Scientist: How does the starting design, an antibody Fv, sit on this SnoaL-like domain-containing protein from Actinomycetes?

Target: MPENPAALFRRATDLLLAHDMAGFTALYADDAVMEFPFVPPGWPQRLEGREAVESYLDGYTDRFDIQRVLDLVVHETTDPQVIVAELAIGGRVLPSGEAYTARYVAVLTVADDRIRHYRDYWNPLPLVAGTTGGSWGPSSPGTPVEGGNA

Starting design: VH: QVQLVQSGAEVKKPGASVKVSCKASGYIDDNTAISWVRQAPGQGIEWMGWIVLGNGKANYAQKVQGRVTMTTDRSTSTAYMDLRSLRSDDTAVYYCARMYAYEFFGTLKRIPSAVWGQGTTVTVSS VL: DVVMTQSPLSLPVTLGQPASISCRSSQSLVRSKGRTDLNWFQQRPGQSPRRLIYKASRRLSGVPDRFSGSGSGTDFTLKISRVEAEDVGFYYCMQSTYRRDTFGGGTKVEIK

Here is the predicted structure of the unmutated complex.
């Protein structure tokens, strides 16, 4: 039976937490598209193909150790292939070990048990906060946290 | 879909220069980069350099450093490779290929693609 | 610059039989977490190069499953499980791990 998009997304988050990036990347179709509508200038706006998605994720996981899911809400839409997910994650910035959280809204299209389109509305505000002279510099995402956000 | 269309074949004398164009169509943004390679007759493939369309940043292979200039025209989505002081061993087919290039936490990331131009034959003969 | 050395330089094969091409790099191509940016290209006679394999073992879209890549570190292999007539041509490995891309010298595959 085809896996519904919400179940596929939950499996994707489990693979991220297990640091199984090969398994996570395999959830994308060969010709999948990933978009980032809220990125600052100089950041990737659109990645075409699974190879490009893998390369982006390699860069992300080199800097961020994803340790837990703090919140996950999945909204089904009138299109059975499309979902909207609200996701919050927590972990640590590498190599410093500083705690971070990130909150995302993602719009996914799933067909043939593969992610065909992933629109990632990630929160750029930690980048803006980090540009004012902290240890982060202008390209650093994430906001230090005082403890677990839940 | 993205297509790369290159300029036509060139015949040049030693000491001259050649400028090959590579026009991109389809989805193009400021993080699109064009890589240039060449292939001499009966030889393998040699990388020459790359240029980012958005900011004009280029990186050149050591063997052609000082003789090559890569430029872009953003209004036409066209990249150019200008090779000067031509020698007979510059005779080759020159290819352009699309990739992405962007900075990610201070590190330049390159994401190659499968999109290649059709090639431009440059012949340098006395 | 990283030197990429291929063997054999010429590989005559019988149709339907396997083929294997080796590629060795002068420096390790291991990225963080064991990831390797090693590519394989096919160039059919009179055509532009076509990329077949990325990250040592991943096929690009539209590449037949008879092509497979393996290896890590400095030693890499491209295999064709059953050679078909359309597989005739040159094959190149290429590293994109370091800032300057470098290609192997190529392997000519031909039907004997």
């Amino acid at each position: 039976m085809p896996e519904n998009p919400a179940a596929l997304f939950r499996r994707a988050t489990d693979l991220l937490l297990a640091h199984d990036m090969a398994g996570f990347t395999a959830l994308y179709a060969d010709d999948a598209v990933m978009e980032f509508p809220f990125v600052p200038p100089g950041w990737p706006q659109r990645l075409e193909g699974r190879e490009a998605v893998e390369s982006y994720l390699d860069g992300y996981t080199d800097r961020f150790d994803i340790q837990r899911v703090l919140d996950l809400v999945v909204h089904e839409t009138t299109d059975p292939q499309v979902i909207v997910a609200e996701l919050a994650i927590g972990g640590r910035v590498l190599p410093s070990g500083e705690a971070y959280t990130a909150r995302y809204v993602a719009v996914l299209t799933v067909a043939d048990d593969r992610i065909r389109h992933y629109r990632d509305y990630w929160n750029p505000l930690p980048l803006v906060a980090g540009t004012t002279g902290g240890s982060w510099g202008p390209s650093s995402p994430g906001t230090p946290v005082e403890g677990g956000n839940a | 879909q993205v297509q790369l269309v290159q300029s036509g074949a060139e015949v040049k004398k030693p000491g001259a220069s050649v400028k090959v164009s590579c026009k991109a169509s389809g989805y193009i943004d400021d993080n699109t980069a064009i890589s240039w390679v060449r292939q001499a007759p009966g030889q393998g493939i040699e990388w020459m350099g790359w240029i980012v369309l958005g900011n004009g940043k280029a990186n050149y292979a050591q063997k052609v450093q000082g003789r090559v200039t890569m430029t872009t025209d953003r209004s036409t989505s066209t990249a150019y490779m200008d090779l000067r002081s031509l020698r007979s061993d510059d005779t080759a087919v020159y290819y352009c290929a699309r990739m992405y290039a962007y900075e990610f936490f201070g590190t330049l990331k390159r994401i190659p693609s499968a999109v290649w131009g059709q090639g431009t034959t440059v012949t340098v003969s006395s | 610059d990283v030197v990429m050395t291929q063997s054999p330089l010429s590989l005559p094969v019988t149709l339907g039989q396997p083929a294997s091409i080796s590629c060795r790099s002068s420096q390790s191509l291991v990225r963080s977490k064991g990831r390797t940016d090693l590519n394989w290209f096919q160039q059919r006679p009179g055509q532009s190069p076509r990329r077949l394999i990325y990250k040592a073992s991943r096929r690009l879209s539209g590449v037949p499953d008879r092509f497979s890549g393996s290896g890590s570190g400095t030693d890499f292999t491209l295999k064709i499980s059953r050679v078909e007539a359309e597989d005739v041509g040159f094959y190149y490995c290429m590293q994109s791990t370091y800032r300057r891309d470098t290609f192997g010298g190529g392997t000519k595959v031909e039907i004997k």

Colleague: Heavy CDR-H3 lies against the target's Trp43 and Pro44 loop and the neighboring helix, while basic light residues meet target Glu51, Glu54, Asp58 and Asp62. Numbering is sequential along each chain, not an antibody scheme. All structures and binding effects here are predictions, not experimental findings.

Scientist: Taking this as the baseline, what about heavy p.Asp29Thr + heavy p.Tyr102Asp + light p.Asn39Arg?

Colleague: Asp29 grazes target Gln45, Tyr102 rests on target Pro44 and Tyr56, and Asn39 has no steady partner. The calculation strongly disfavors the mutant and finds no reliable pose. Putting a charge against those rings is one plausible cause.

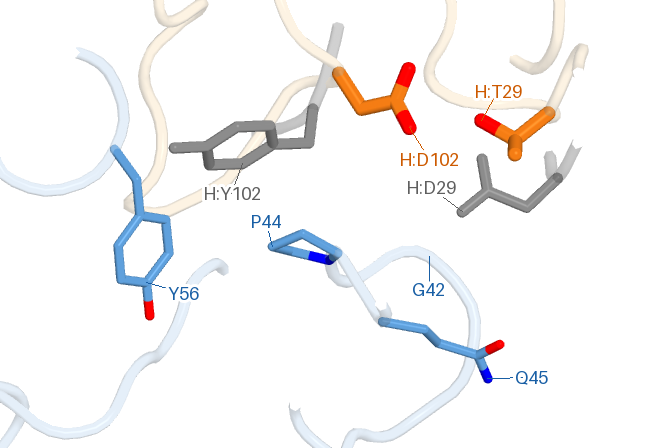
Heavy p.Tyr102Asp + p.Asp29Thr near target Pro44, Gln45 and Tyr56, with old side chains gray, new ones orange and target residues blue. Throughout, dashed lines are the polar contacts of just the one model drawn; the text goes by what most predictions agree on, which may be fewer bonds.

Scientist: And heavy p.Tyr102Val + p.Phe104Gln?

Colleague: Tyr102 has those same partners, and Phe104 covers target Trp43, Gly59 and Tyr60. This pair is disfavored. Val102 keeps only Pro44, and Gln104 just brushes Tyr56. The lost aromatic packing probably outweighs new hydrogen bonds from heavy Lys109 to the target backbone.

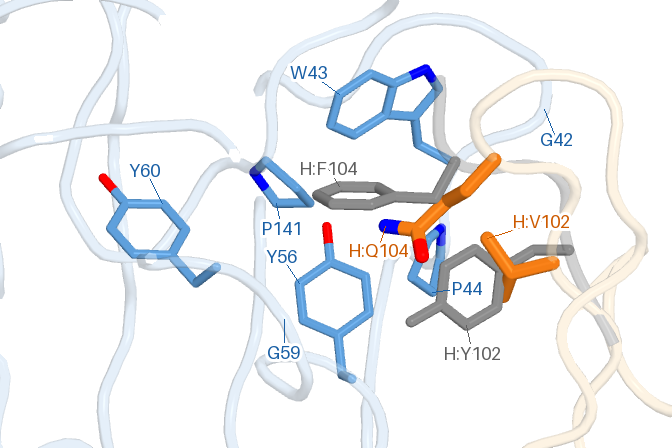
Heavy p.Phe104Gln + p.Tyr102Val near target Trp43, Pro44, Tyr56 and Tyr60.

Scientist: How does heavy p.Tyr27Leu + p.Gly54Tyr fare?

Colleague: Tyr27 in CDR-H1 leans on target Arg46, while Gly54 in CDR-H2 has no stable contact. The calculation favors this mutant, making it the baseline. Leu27 lets go, but Tyr54 reaches target Pro41 and Gly42, and in the shifted pose heavy Asp30 and Asn31 hydrogen-bond to target Gln45. A broader hold on the loop may explain the gain.

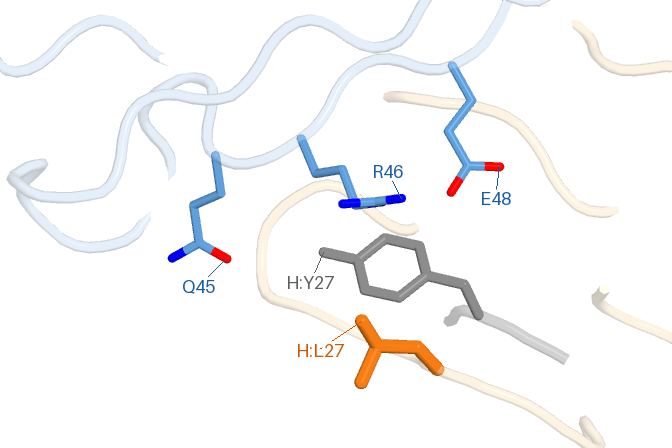
Heavy p.Tyr27Leu near target Gln45, Arg46 and Glu48.

Scientist: What happens with heavy p.Asn31Leu + heavy p.Phe105Met + light p.Tyr54Asn?

Colleague: Asn31 bonds to the backbone of target Trp43 and Gln45, and Phe105 contacts target Trp43, Arg63 and Phe64. Light Tyr54, a framework residue, packs against target Glu51 and bonds to Glu54. The mutant is heavily disfavored, with no dependable pose. Three contact points change together, so blame cannot be apportioned.

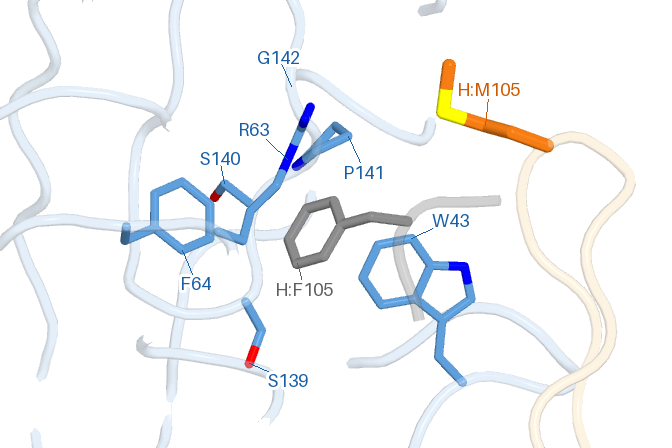
Heavy p.Phe105Met, overlaid on the baseline pose, near target Trp43, Arg63 and Phe64.

Scientist: What about heavy p.Asp29Ile + p.Tyr54Lys?

Colleague: Asp29 skims target Gln45 and Arg46, and Tyr54 covers target Pro41 and Gly42. The calculation disfavors the change. Ile29 finds no partner, Lys54 hardly reaches Gly42, and heavy Asp30 loses Gln45. A flexible lysine likely covers the loop less well than a flat ring.

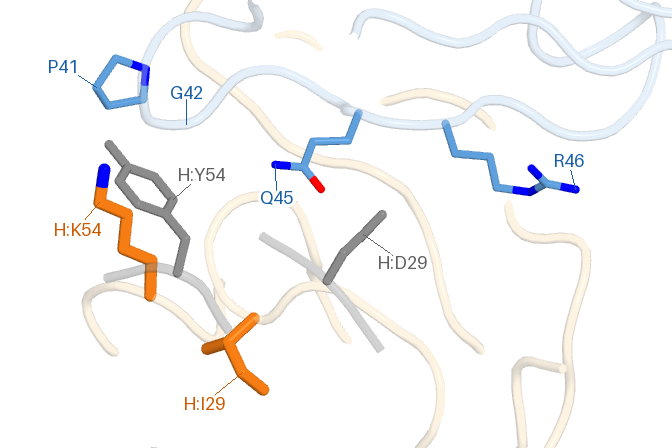
Heavy p.Tyr54Lys + p.Asp29Ile near target Pro41, Gly42, Gln45 and Arg46.

Scientist: And heavy p.Asn31Val + p.Phe105Lys?

Colleague: Asn31 holds the loop backbone, and Phe105 sits among target Trp43, Arg63 and Phe64. This one is strongly disfavored. Val31 touches the loop, but its side chain cannot hydrogen-bond. Lys105 keeps only Arg63, a like charge. Either loss could matter.

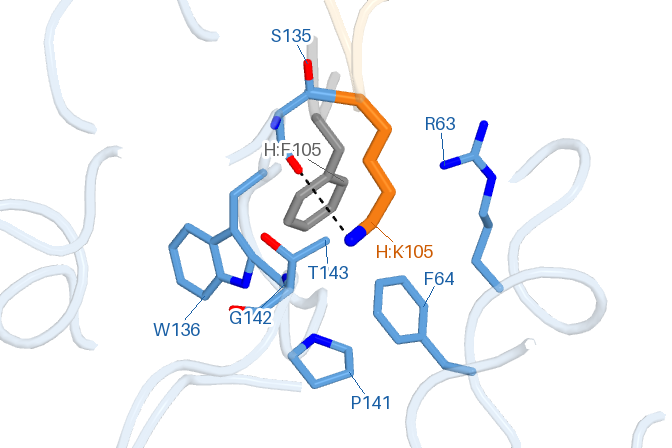
Heavy p.Phe105Lys near target Arg63 and Phe64.

Scientist: How about heavy p.Asp29Val + p.Glu103Lys?

Colleague: Asp29 is marginal, and Glu103 pairs backbone to backbone with target Gly42. The calculation is essentially indifferent, so the baseline stays. Val29 has no steady contact, while Lys103 keeps the bond and adds target Trp43. A main-chain bond can survive a charge reversal, which may explain the tolerance.

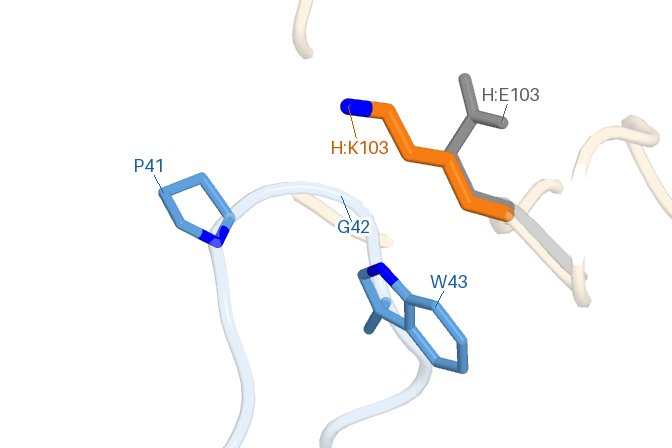
Heavy p.Glu103Lys near target Pro41, Gly42 and Trp43.

Scientist: What comes of heavy p.Asp29Val + p.Tyr100Gln + p.Tyr102Trp?

Colleague: Asp29 is still marginal. Tyr100 touches target Leu47 and Ala52 and bonds to the Glu48 backbone, while Tyr102 contacts target Pro44 and Leu47. The mutant is favored and becomes the baseline. Val29 stays clear, Gln100 keeps the bond, and Trp102 spans Pro44, Leu47, Ala52, Ser55 and Tyr56. The larger ring may fill space that Tyr100 vacates, though neither substitution is tested alone.

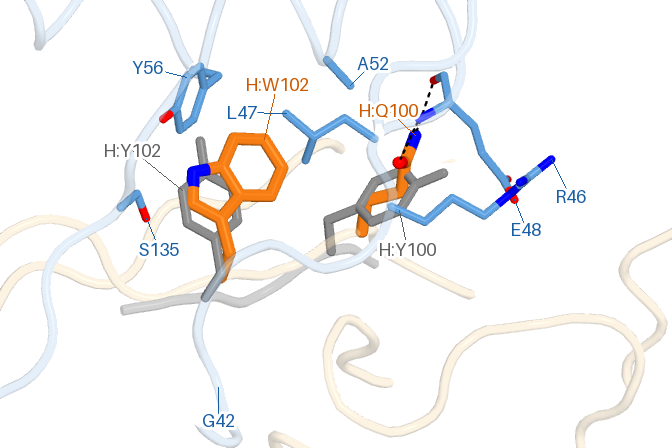
Heavy p.Tyr102Trp + p.Tyr100Gln near target Leu47, Glu48, Ala52 and Tyr56.

Scientist: And heavy p.Phe104Leu + light p.Tyr98His?

Colleague: Phe104 lies on target Gly59 and Tyr60, and Tyr98 in CDR-L3 has no regular partner. The result is about even, and neither substitution is kept. Leu104 moves to target Trp43 and Pro44, while His98 remains unengaged. One hydrophobic contact seems to replace another.

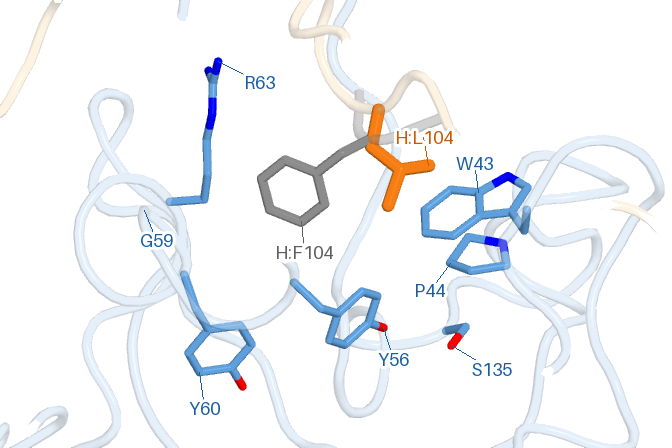
Heavy p.Phe104Leu near target Trp43, Pro44, Gly59 and Tyr60.

Scientist: What does heavy p.Val29Thr + p.Met99Glu do?

Colleague: Neither old residue steadily touches the target. The calculation favors the pair, giving a new baseline. Thr29 and heavy Leu27 now pack against target Arg46, and the backbone of heavy Asp30 bonds to target Gln45. CDR-H1 may simply be better seated. Glu99 makes no steady contact, so its part is unexplained.

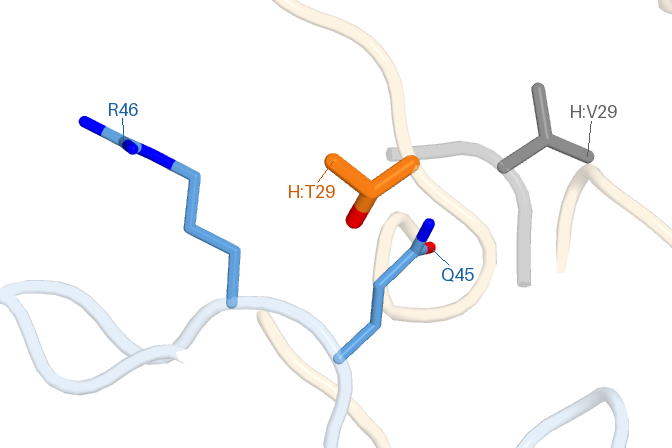
Heavy p.Val29Thr near target Gln45 and Arg46.

Scientist: What about heavy p.Thr29Asn + heavy p.Tyr54Asp + light p.Tyr54Glu?

Colleague: Thr29 contacts target Arg46, heavy Tyr54 target Pro41 and Gly42, and light Tyr54 target Glu51 and Glu54. The calculation disfavors this by a wide margin. Asn29 makes only glancing contact, heavy Asp54 leaves the loop, and light Glu54 sits close to target Glu51. Repulsion probably compounds the lost packing.

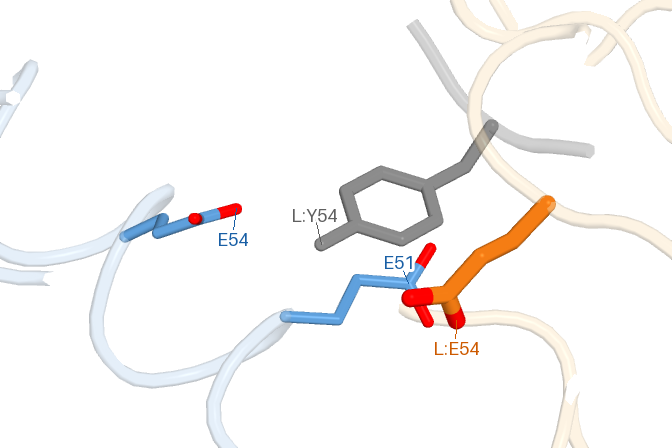
Light p.Tyr54Glu near target Glu51 and Glu54.

Scientist: And heavy p.Asn31Ser + light p.Leu60Arg + light p.Ser61Ile?

Colleague: Asn31 now bonds to the backbone of target Gly42, Trp43, Gln45 and Arg46. In CDR-L2, Leu60 brushes target Glu51 and Ser61 touches target Asp30. The mutant is disfavored. Arg60 gains a salt bridge to Glu51 and Ile61 keeps Asp30, but Ser31 bonds only to Gln45. The bridge apparently cannot make up for that thinner network.

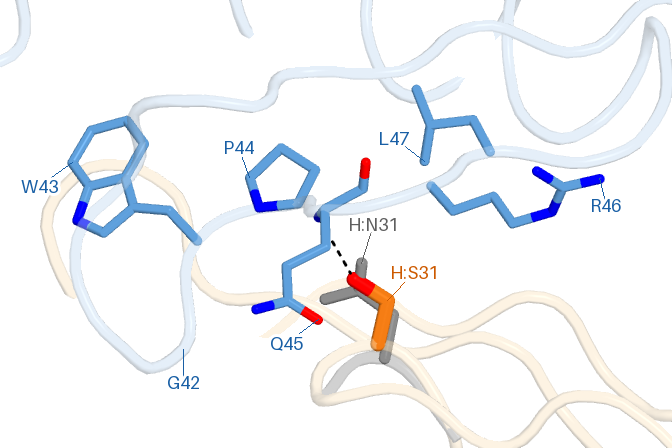
Heavy p.Asn31Ser near the target stretch from Gly42 to Leu47.

Scientist: How does heavy p.Trp102Tyr + heavy p.Phe104Tyr + light p.Arg35Asn compare?

Colleague: Trp102 and Phe104 both pack between the target's loop and helix, and Arg35 in CDR-L1 forms salt bridges with target Asp58 and Asp62. The calculation sees little difference, so the baseline holds. Tyr102 hydrogen-bonds to target Ser55 and the Tyr56 backbone, Tyr104 keeps most of the packing, and Asn35 disengages. Either the new bonds compensate or those bridges contribute little.

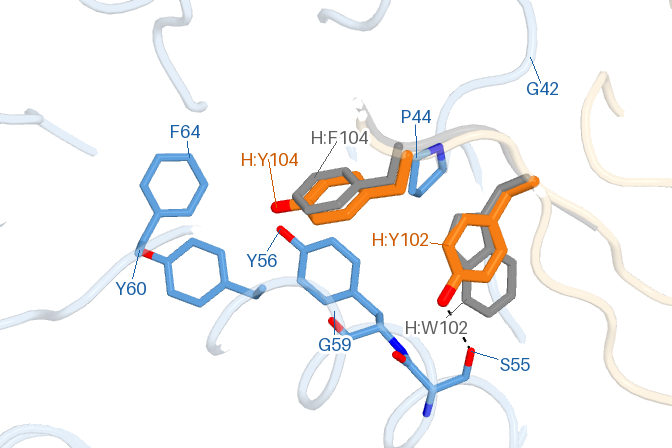
Heavy p.Trp102Tyr + p.Phe104Tyr near target Pro44, Ser55, Tyr56 and Tyr60.

Scientist: What of heavy p.Thr29Asp + heavy p.Asn31Arg + light p.Ser61Tyr?

Colleague: Thr29 rests on target Arg46, Asn31 binds the loop backbone, and Ser61 meets target Asp30. The combination is strongly disfavored. Tyr61 keeps its partner, but Asp29 loses contact and Arg31 merely packs against target Gln45. Arginine is probably too long to reproduce asparagine's bonds.

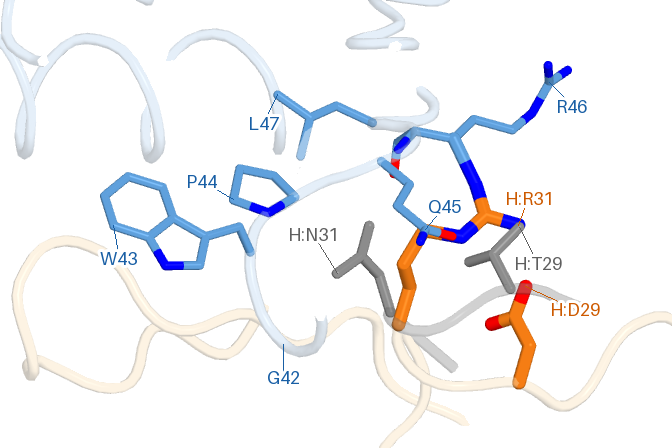
Heavy p.Asn31Arg + p.Thr29Asp near target Trp43, Gln45 and Arg46.

Scientist: And heavy p.Asn31Glu + light p.Arg35Ile?

Colleague: Asn31 has its backbone network, and Arg35 its bridges to target Asp58 and Asp62. The calculation disfavors this mutant. Ile35 only packs against Asp58, Glu31 bonds only to target Gln45, and heavy Leu27 and Thr29 leave target Arg46. Since losing Arg35 is tolerated in another mutant, I suspect position 31, where glutamate cannot donate hydrogen bonds as an amide does.

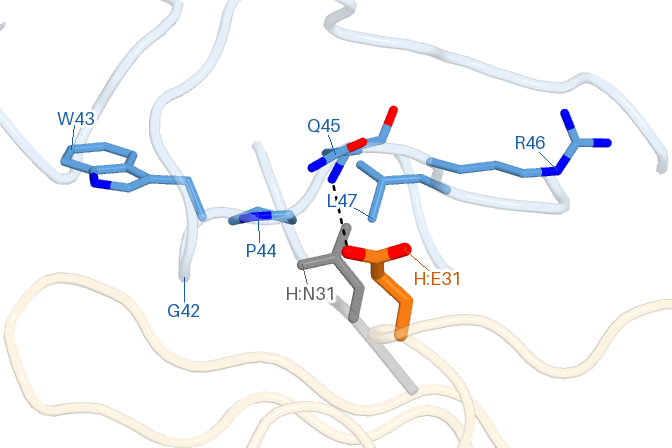
Heavy p.Asn31Glu near target Pro44, Gln45 and Arg46.

Scientist: What about heavy p.Phe105Leu + p.Pro112Glu?

Colleague: Phe105 nestles against target Trp43, Arg63, Phe64 and Leu127, while Pro112 grazes target Glu51. The pair is sharply disfavored, and no trustworthy pose emerges. Leucine may underfill the patch, or glutamate may loosen CDR-H3 and repel Glu51.

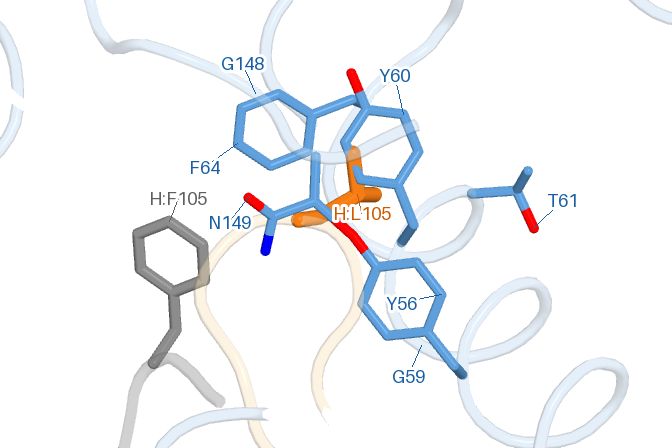
Heavy p.Phe105Leu, overlaid on the baseline pose, near target Tyr60 and Phe64.

Scientist: And heavy p.Asn31Ala + p.Trp102Glu?

Colleague: Asn31 holds the loop backbone, and Trp102 reaches from target Pro44 to Tyr56. The calculation strongly disfavors the mutant and cannot place it confidently. Alanine removes the amide and glutamate brings charge to a largely nonpolar surface, so both may contribute.

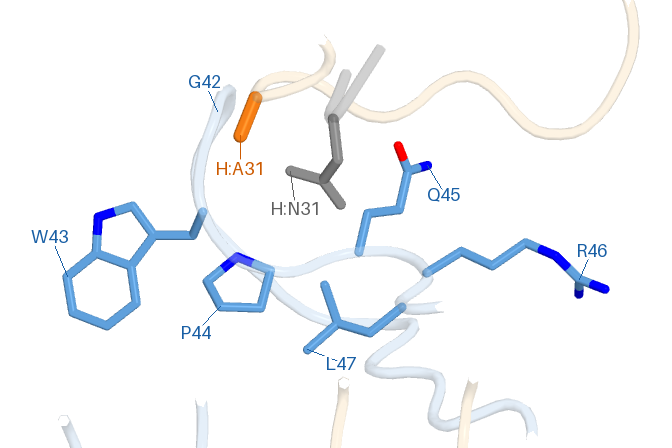
Heavy p.Asn31Ala, overlaid on the baseline pose, near target Gly42 to Leu47.

Scientist: Which design comes out best overall?

Colleague: The one carrying heavy p.Tyr27Leu + p.Asp29Thr + p.Gly54Tyr + p.Met99Glu + p.Tyr100Gln + p.Tyr102Trp, with the light chain unchanged. The calculation strongly favors it over the start and is confident in its interface.

Final design: VH: QVQLVQSGAEVKKPGASVKVSCKASGLITDNTAISWVRQAPGQGIEWMGWIVLYNGKANYAQKVQGRVTMTTDRSTSTAYMDLRSLRSDDTAVYYCAREQAWEFFGTLKRIPSAVWGQGTTVTVSS VL: DVVMTQSPLSLPVTLGQPASISCRSSQSLVRSKGRTDLNWFQQRPGQSPRRLIYKASRRLSGVPDRFSGSGSGTDFTLKISRVEAEDVGFYYCMQSTYRRDTFGGGTKVEIK

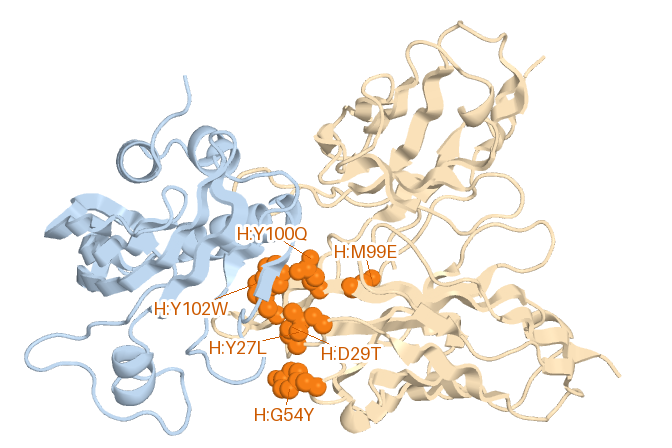
The whole final complex, with the target pale blue, the binder pale orange and side chains that differ from the start as orange spheres.

Scientist: So what does this target want from a binder?

Colleague: The predictions favor hydrogen bonds to the target backbone from Gly42 to Arg46, with aromatic rings packed alongside. Heavy Asn31 supplies most of those bonds, and every mutant replacing it is disfavored, though always with other substitutions present. The same goes for heavy Phe105, beside target Trp43 and Phe64, and heavy Tyr54, over target Pro41 and Gly42.

Heavy 102 suits tryptophan or tyrosine between the loop and helix. Heavy 104 tolerates phenylalanine, tyrosine or leucine, and heavy 103 seems to work through its backbone. The best design also sets heavy Thr29 against target Arg46 and heavy Gln100 against target Glu48.

On the acidic helix, the predictions favor keeping light Tyr54 amid basic neighbors, although an extra salt bridge does not ensure a gain. They argue against acids at heavy 102 or either chain's position 54, against putting acid near target Glu51, and against trading the interface's rings for small polar or charged side chains.